Mutational variants of a nanobody designed against CheY

The target was CheY from Cyanophyceae.

Target sequence: MANILVVDDSSLYLELARQALVDHGHQVELANNGQEALQSVANKKPDLILLDIVMPEMNGYDVLRSLKKSAENATIPVILCSTKGEDFDKYWGLKQGANAYLTKPYEPTELLLLVQEQLTAARNS

Starting nanobody sequence, numbered sequentially rather than by an antibody scheme: QVQLVESGGGMVQPGGSLRLSCAASGFTISSSGIAWVRRAPGKGPEWVSTISSYEGFTYYADSVKGRFTISRDNAKNTLYLQMNSLKPEDTALYYCARDKEGYTYPGSTEYAYWGQGTQVTVSS

Backbone model:
Amino acid sequence: MANILVVDDSSLYLELARQALVDHGHQVELANNGQEALQSVANKKPDLILLDIVMPEMNGYDVLRSLKKSAENATIPVILCSTKGEDFDKYWGLKQGANAYLTKPYEPTELLLLVQEQLTAARNS
Amino acid sequence: QVQLVESGGGMVQPGGSLRLSCAASGFTISSSGIAWVRRAPGKGPEWVSTISSYEGFTYYADSVKGRFTISRDNAKNTLYLQMNSLKPEDTALYYCARDKEGYTYPGSTEYAYWGQGTQVTVSS
């Protein structure tokens, strides 16, 4: 069981991720924009963040950059999520400090597997 | 209507500097992500740099990081690219580009609105 922050400006993807993660025994906080995401992290540090890239005004890379500015938040595993899934997009996301990349559309089982992998990796590091 | 007009290109020797400008109209530049993309002779588009509407965060391709600086002047509604330590491989047609909604896409070369481009030539 982990505390997971899901950030996405799509209510469809917010609910999809929430249902899958809660059904698998996780606690979930939701944010529908980057500003809410950063406030949520400040209120309660999550064990993992699922972070949509394409959002108005403050995109997922802006959020990632802001998290990395803080030593205590820089270690939170981040899974980027986007409809852009070419090899370069994944490379660039990982180079910016994300721990994994999930291409939309995804199946709930893909999400759950990736979340478990990143939570395990964070414990072993 | 969204319009982007680049200027400031020219011929320069290796090691030289140029500043490109992109005059924007039809939207407020401070509320939009905007990118510089270049196309070298015989090559496809290559992303160069992006500035976010959020706190002016900037993103650079590895090939230009440390040499190029993206910036904007909100009062003039104009985007800039300061290019220092220019190399022959920087020779290209430089475009500013914007997504249809103005979202920020660091690394992307796919955009809805483009300027006409301004030529930068770096040679001895």

All structures and binding outcomes described here were computational predictions, and none came from an assay.

The first variant carried F57Y in CDR2, where binder F57 lay against target D62, R65 and K69. According to the prediction, it held the target less well than the starting design, which remained the baseline. No reliable pose emerged, so contacts could not explain the cost of the added hydroxyl.

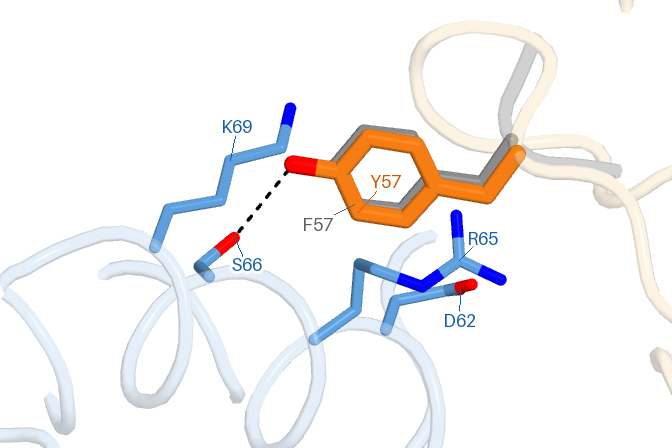
F57Y beside target D62, R65, S66 and K69, with the old side chain gray, the new one orange and target residues blue. Each close-up shows one of several predicted models, with close polar atoms joined by dashes; the description keeps to bonds found in a majority of the models.

Y54W+F57D altered two CDR2 aromatics: Y54, which rested on target M58 and D62, and F57. Given this pair, the model expected diminished binding relative to the baseline. The bound arrangement was uncertain. An aspartate near target D62 may have been repelled, but its effect could not be separated from that of the tryptophan.

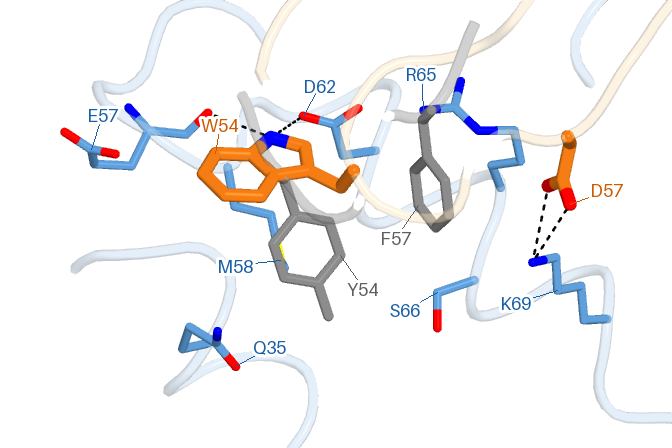
Y54W+F57D with target M58, D62, R65 and K69.

Y54H placed a smaller, more polar ring where the tyrosine met target M58 and D62. The model indicated a weaker interface than the baseline's. Histidine could not be placed with confidence, though it might have covered the methionine less effectively.

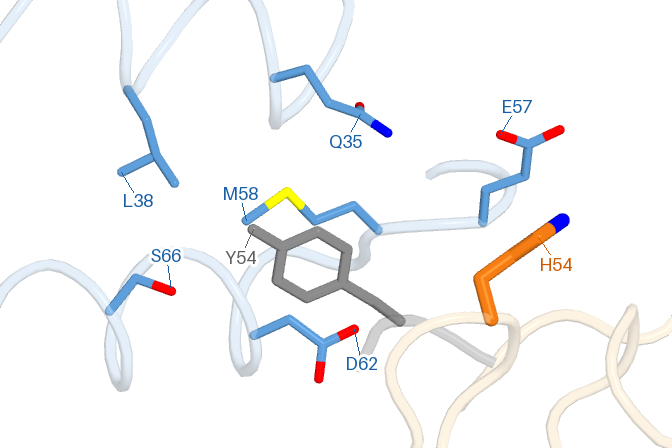
Y54H overlaid on the baseline pose, near target E57, M58 and D62.

S52R+F57R put arginines in place of binder S52, which hydrogen-bonded to target D62, and F57, which packed against the same aspartate. In predicted binding, the advantage went to the baseline. No dependable pose was found. Nearby target R65 and K69 could have opposed the extra positive charge, or arginine may have been too long for the serine's site.

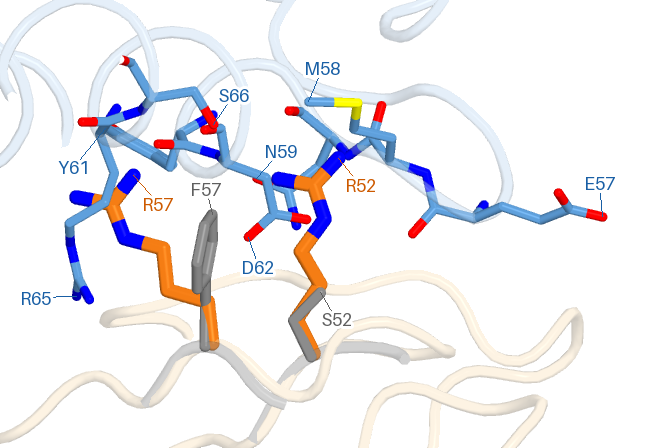
S52R+F57R overlaid on the baseline pose, near target E57, D62 and R65.

S52T+Y54W added a methyl group beside the hydroxyl bonded to target D62 and enlarged the ring on target M58. The variant's modelled binding underperformed the baseline. Its contacts were unresolved, leaving crowding around target D62 as only a possible cause.

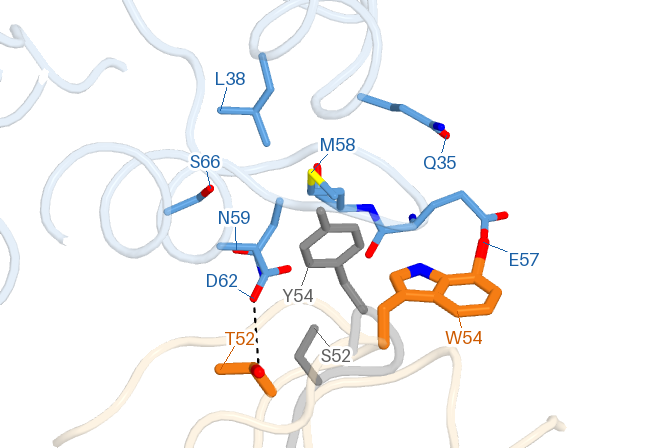
S52T+Y54W with target M58, N59 and D62.

F57Y+Y105V combined the tyrosine facing target D62, R65 and K69 with a mutation in CDR3, where binder Y105 touched target V54. The variant was predicted to be strongly affinity-enhancing and became the baseline. Y57 kept the phenylalanine's packing and added hydrogen bonds to target S66 and K69. V105 contacted target I53, V54 and Y61, and binder Y103 gained contact with target M55. Because F57Y alone had been unfavorable, Y105V made the difference in this background. The compact valine probably fitted the hydrophobic patch better than tyrosine, which may have allowed CDR2 to settle into place.

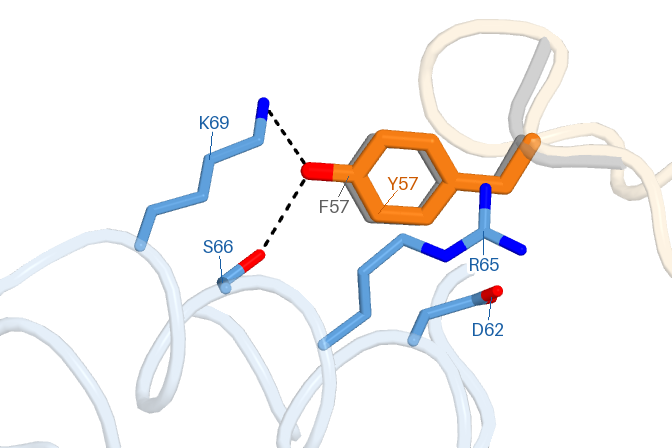
F57Y, from F57Y+Y105V, with target D62, R65, S66 and K69.

Y54W+P106Q changed the ring on target M58 and D62 together with the CDR3 proline on target Y61. According to the prediction, the pair made the binder far worse than the baseline at holding the target. Both residues kept those partners, while W54 also reached target Q35 and Q106 reached target W92. The contacts therefore did not explain the decline, although removing proline might have loosened the loop.

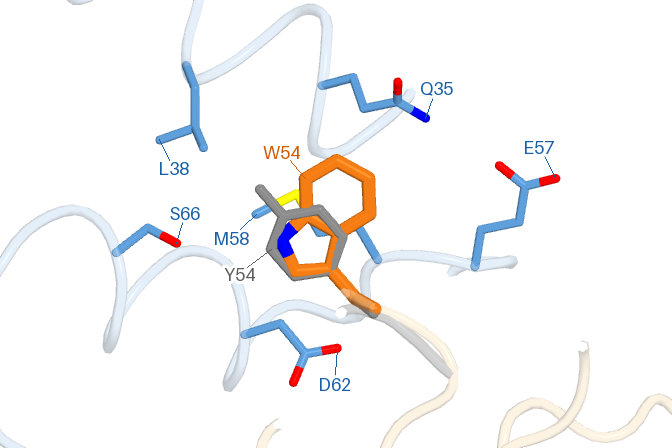
Y54W, from Y54W+P106Q, with target Q35, M58 and D62.

Y57T removed the ring that lay along target D62, R65 and K69 and hydrogen-bonded to S66 and K69. Given this mutation, the model expected greatly diminished binding. Threonine touched only target R65, apparently being too short to span the helix surface. Binder V105 exchanged target Y61 for K84, binder Y59 lost its bond to the target Y61 backbone, and the binder's own D62 lost its bond to target Y91, suggesting a wider shift.

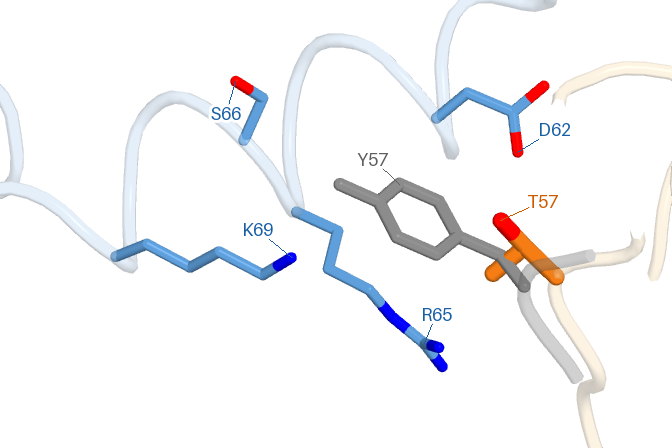
Y57T with target D62, R65, S66 and K69.

S52N+V105Y replaced the serine bonded to target D62 and restored tyrosine where valine contacted target I53, V54 and Y61. The model indicated a much weaker interface than the baseline's and gave no trustworthy pose. This agreed with a preference for valine at 105, although the asparagine could also have contributed.

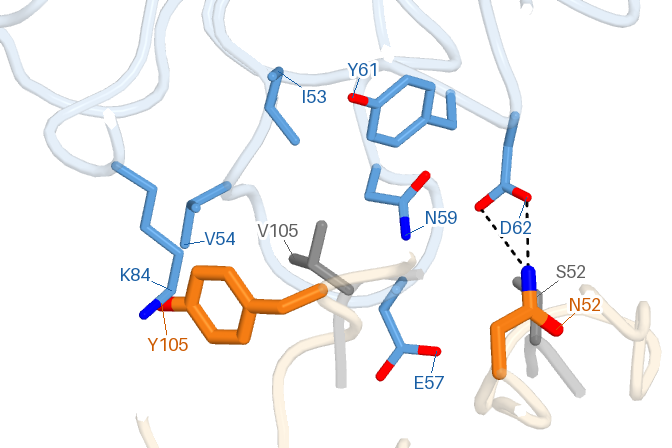
S52N+V105Y with target I53, V54, Y61 and D62.

Y103W enlarged the CDR3 aromatic lying across target V54, M55 and P56. The predicted binding advantage went to the baseline by a wide margin. The complex could not be modelled confidently, but the indole may have been too bulky to sit against this target loop.

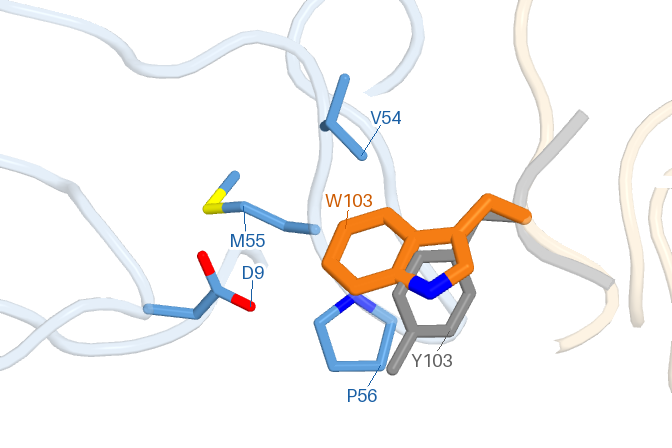
Y103W overlaid on the baseline pose, near target V54, M55 and P56.

Y103A cut the same side chain, on target V54, M55 and P56, down to a methyl group. The variant's computed binding roughly paralleled the baseline, which was retained. The ring's packing disappeared, and the backbone of A103 hydrogen-bonded to target N59. Either the ring had contributed little or the new bond offset its loss.

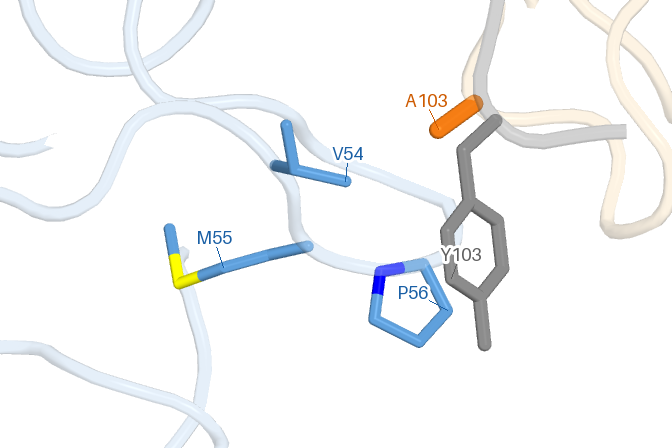
Y103A with target V54, M55 and P56.

S53K+P106M introduced long side chains in place of binder S53, which hydrogen-bonded to the target E57 backbone, and binder P106, which rested on target Y61. The variant was predicted to be strongly affinity-lowering relative to the baseline. Its pose remained uncertain. Loss of the serine's short hydrogen bond or of the proline's rigidity could each have been responsible.

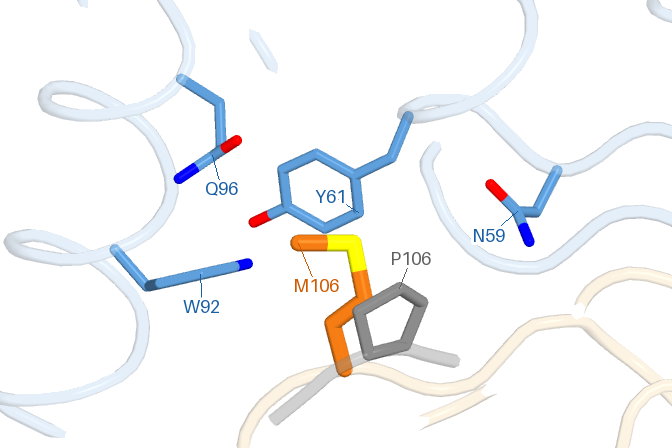
P106M, from S53K+P106M, overlaid on the baseline pose near target N59, Y61, W92 and Q96.

Y103N substituted a short amide for the ring on target V54, M55 and P56. According to the prediction, it made the binder better at holding the target, and it became the baseline. N103 retained contact with target P56 and hydrogen-bonded to the backbone of target E57. Together with the tryptophan and alanine results, this suggested that a polar group matched to the loop's exposed backbone mattered more than bulk.

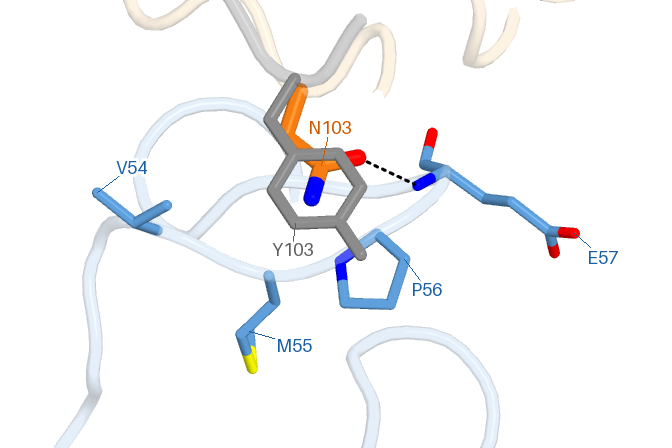
Y103N with target V54, M55, P56 and E57.

Y57H put an imidazole where tyrosine packed along target D62, R65 and K69 and bonded to S66 and K69. Given this mutation, the model expected diminished binding relative to the baseline. Histidine hydrogen-bonded to target D62 and touched R65, but no longer reached S66 or K69. Binder W47 picked up target F88, and binder V105 traded target Y61 for N59 and K84. As with threonine, a shorter side chain seemed to cover less of the helix and to displace the valine.

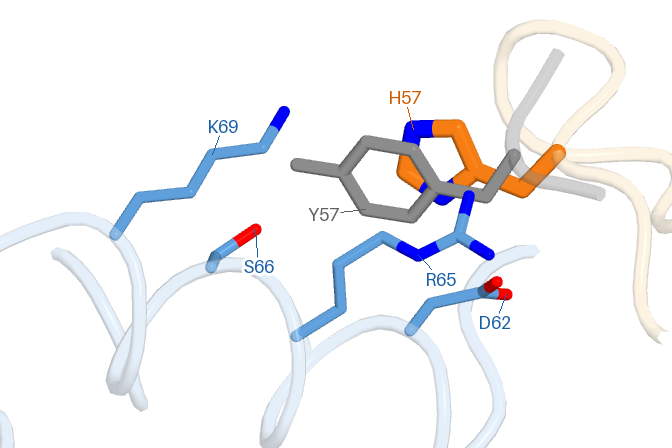
Y57H with target D62, R65, S66 and K69.

T104N+E110D changed two CDR3 residues with only marginal contacts, T104 with target N59 and E110 with target K84. The model indicated a stronger interface, and both mutations entered the baseline. N104 and D110 still only grazed the same partners, so the contacts did not account for the gain. An effect on loop conformation was possible, but neither mutation could be credited alone.

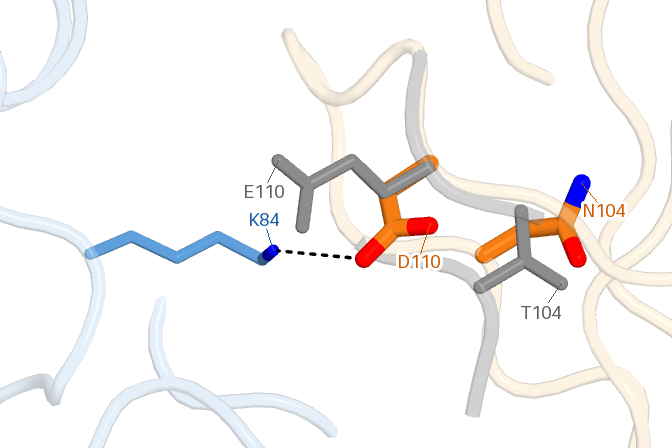
T104N+E110D with target K84.

Y59D+P106Q replaced the proline on target Y61 along with binder Y59, which packed against target Y61 and R65 and hydrogen-bonded to the backbone of target Y61 and D62 and to that aspartate's side chain. In predicted binding, the baseline held a large advantage. No convincing complex was obtained. Exchanging a well-connected ring for a negative charge beside target D62 was a plausible cause, though P106Q had also appeared in an earlier unfavorable pair.

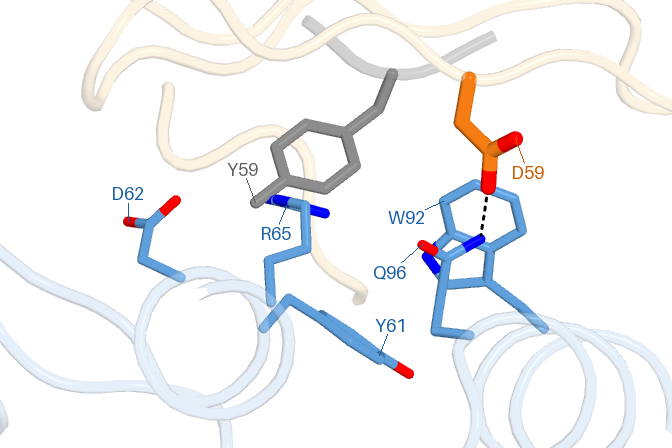
Y59D, from Y59D+P106Q, with target Y61, D62 and R65.

S52T+D110N branched the side chain bonded to target D62 and neutralized the aspartate that brushed target K84. The variant's modelled binding fell far short of the baseline. T52 kept the hydrogen bond and also packed against target D62, while N110 had no consistent partner. Binder Y57 gained a hydrogen bond to target K69, but binder D62 lost its packing and salt bridge with target K95. The extra methyl may have shifted the binder, or the lost charge may have reduced attraction to target K84.

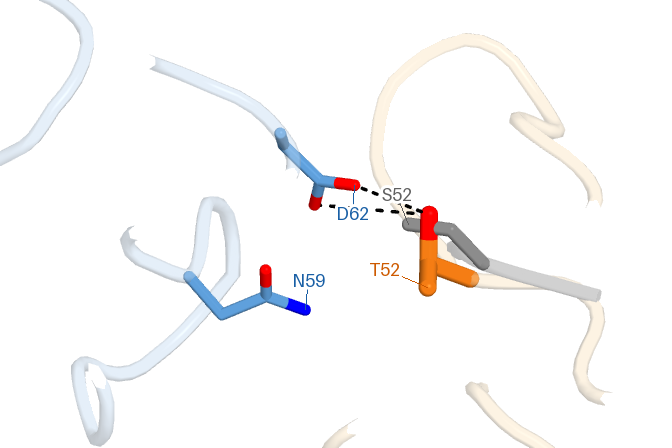
S52T, from S52T+D110N, with target N59 and D62.

The best design overall carried F57Y+Y103N+T104N+Y105V+E110D. It was predicted to bind far better than the starting nanobody, and its interface was modelled with confidence.

Final sequence: QVQLVESGGGMVQPGGSLRLSCAASGFTISSSGIAWVRRAPGKGPEWVSTISSYEGYTYYADSVKGRFTISRDNAKNTLYLQMNSLKPEDTALYYCARDKEGNNVPGSTDYAYWGQGTQVTVSS

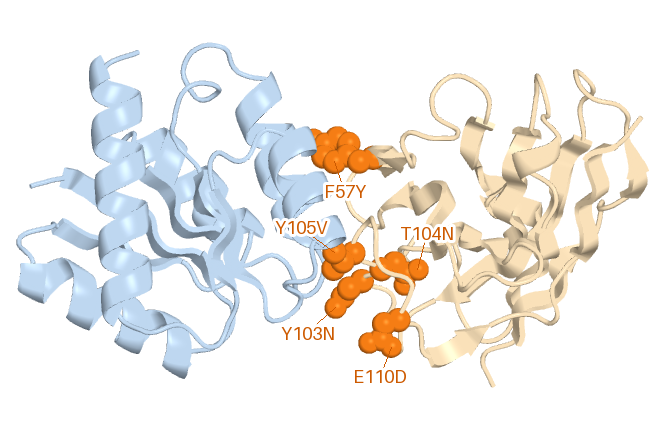
The final complex, with the target pale blue, the binder pale orange and side chains differing from the start as orange spheres.

The predictions favored a binder whose CDR2 tyrosines covered the surface around target D62: Y54 on target M58 and D62, Y57 on target D62 and R65 with a hydrogen bond to S66, and Y59 on target Y61, D62 and R65. Small hydroxyl side chains at binder 52 and 53 bonded to target D62 and the target E57 backbone, respectively, and the binder T58 backbone bonded to target R65. In CDR3, they favored a short amide at 103 for the target E57 backbone, a compact hydrophobic residue at 105 for target I53, V54 and Y61, and proline at 106 against target Y61. Tyrosine at 57 was favored only alongside V105, and N104 and D110 were supported only as a pair. In the framework, which was never varied, W47 lay on target W92 and binder D62 engaged target Y91 and K95.

The predictions argued against histidine at binder 54, shorter side chains at 57, tryptophan at 103 and tyrosine at 105. Tryptophan at 54, a charge at 57, loss of the charge at 110 and replacements of binder S52, S53, Y59 or P106 were also disfavored, with the caution that each was examined only alongside another mutation.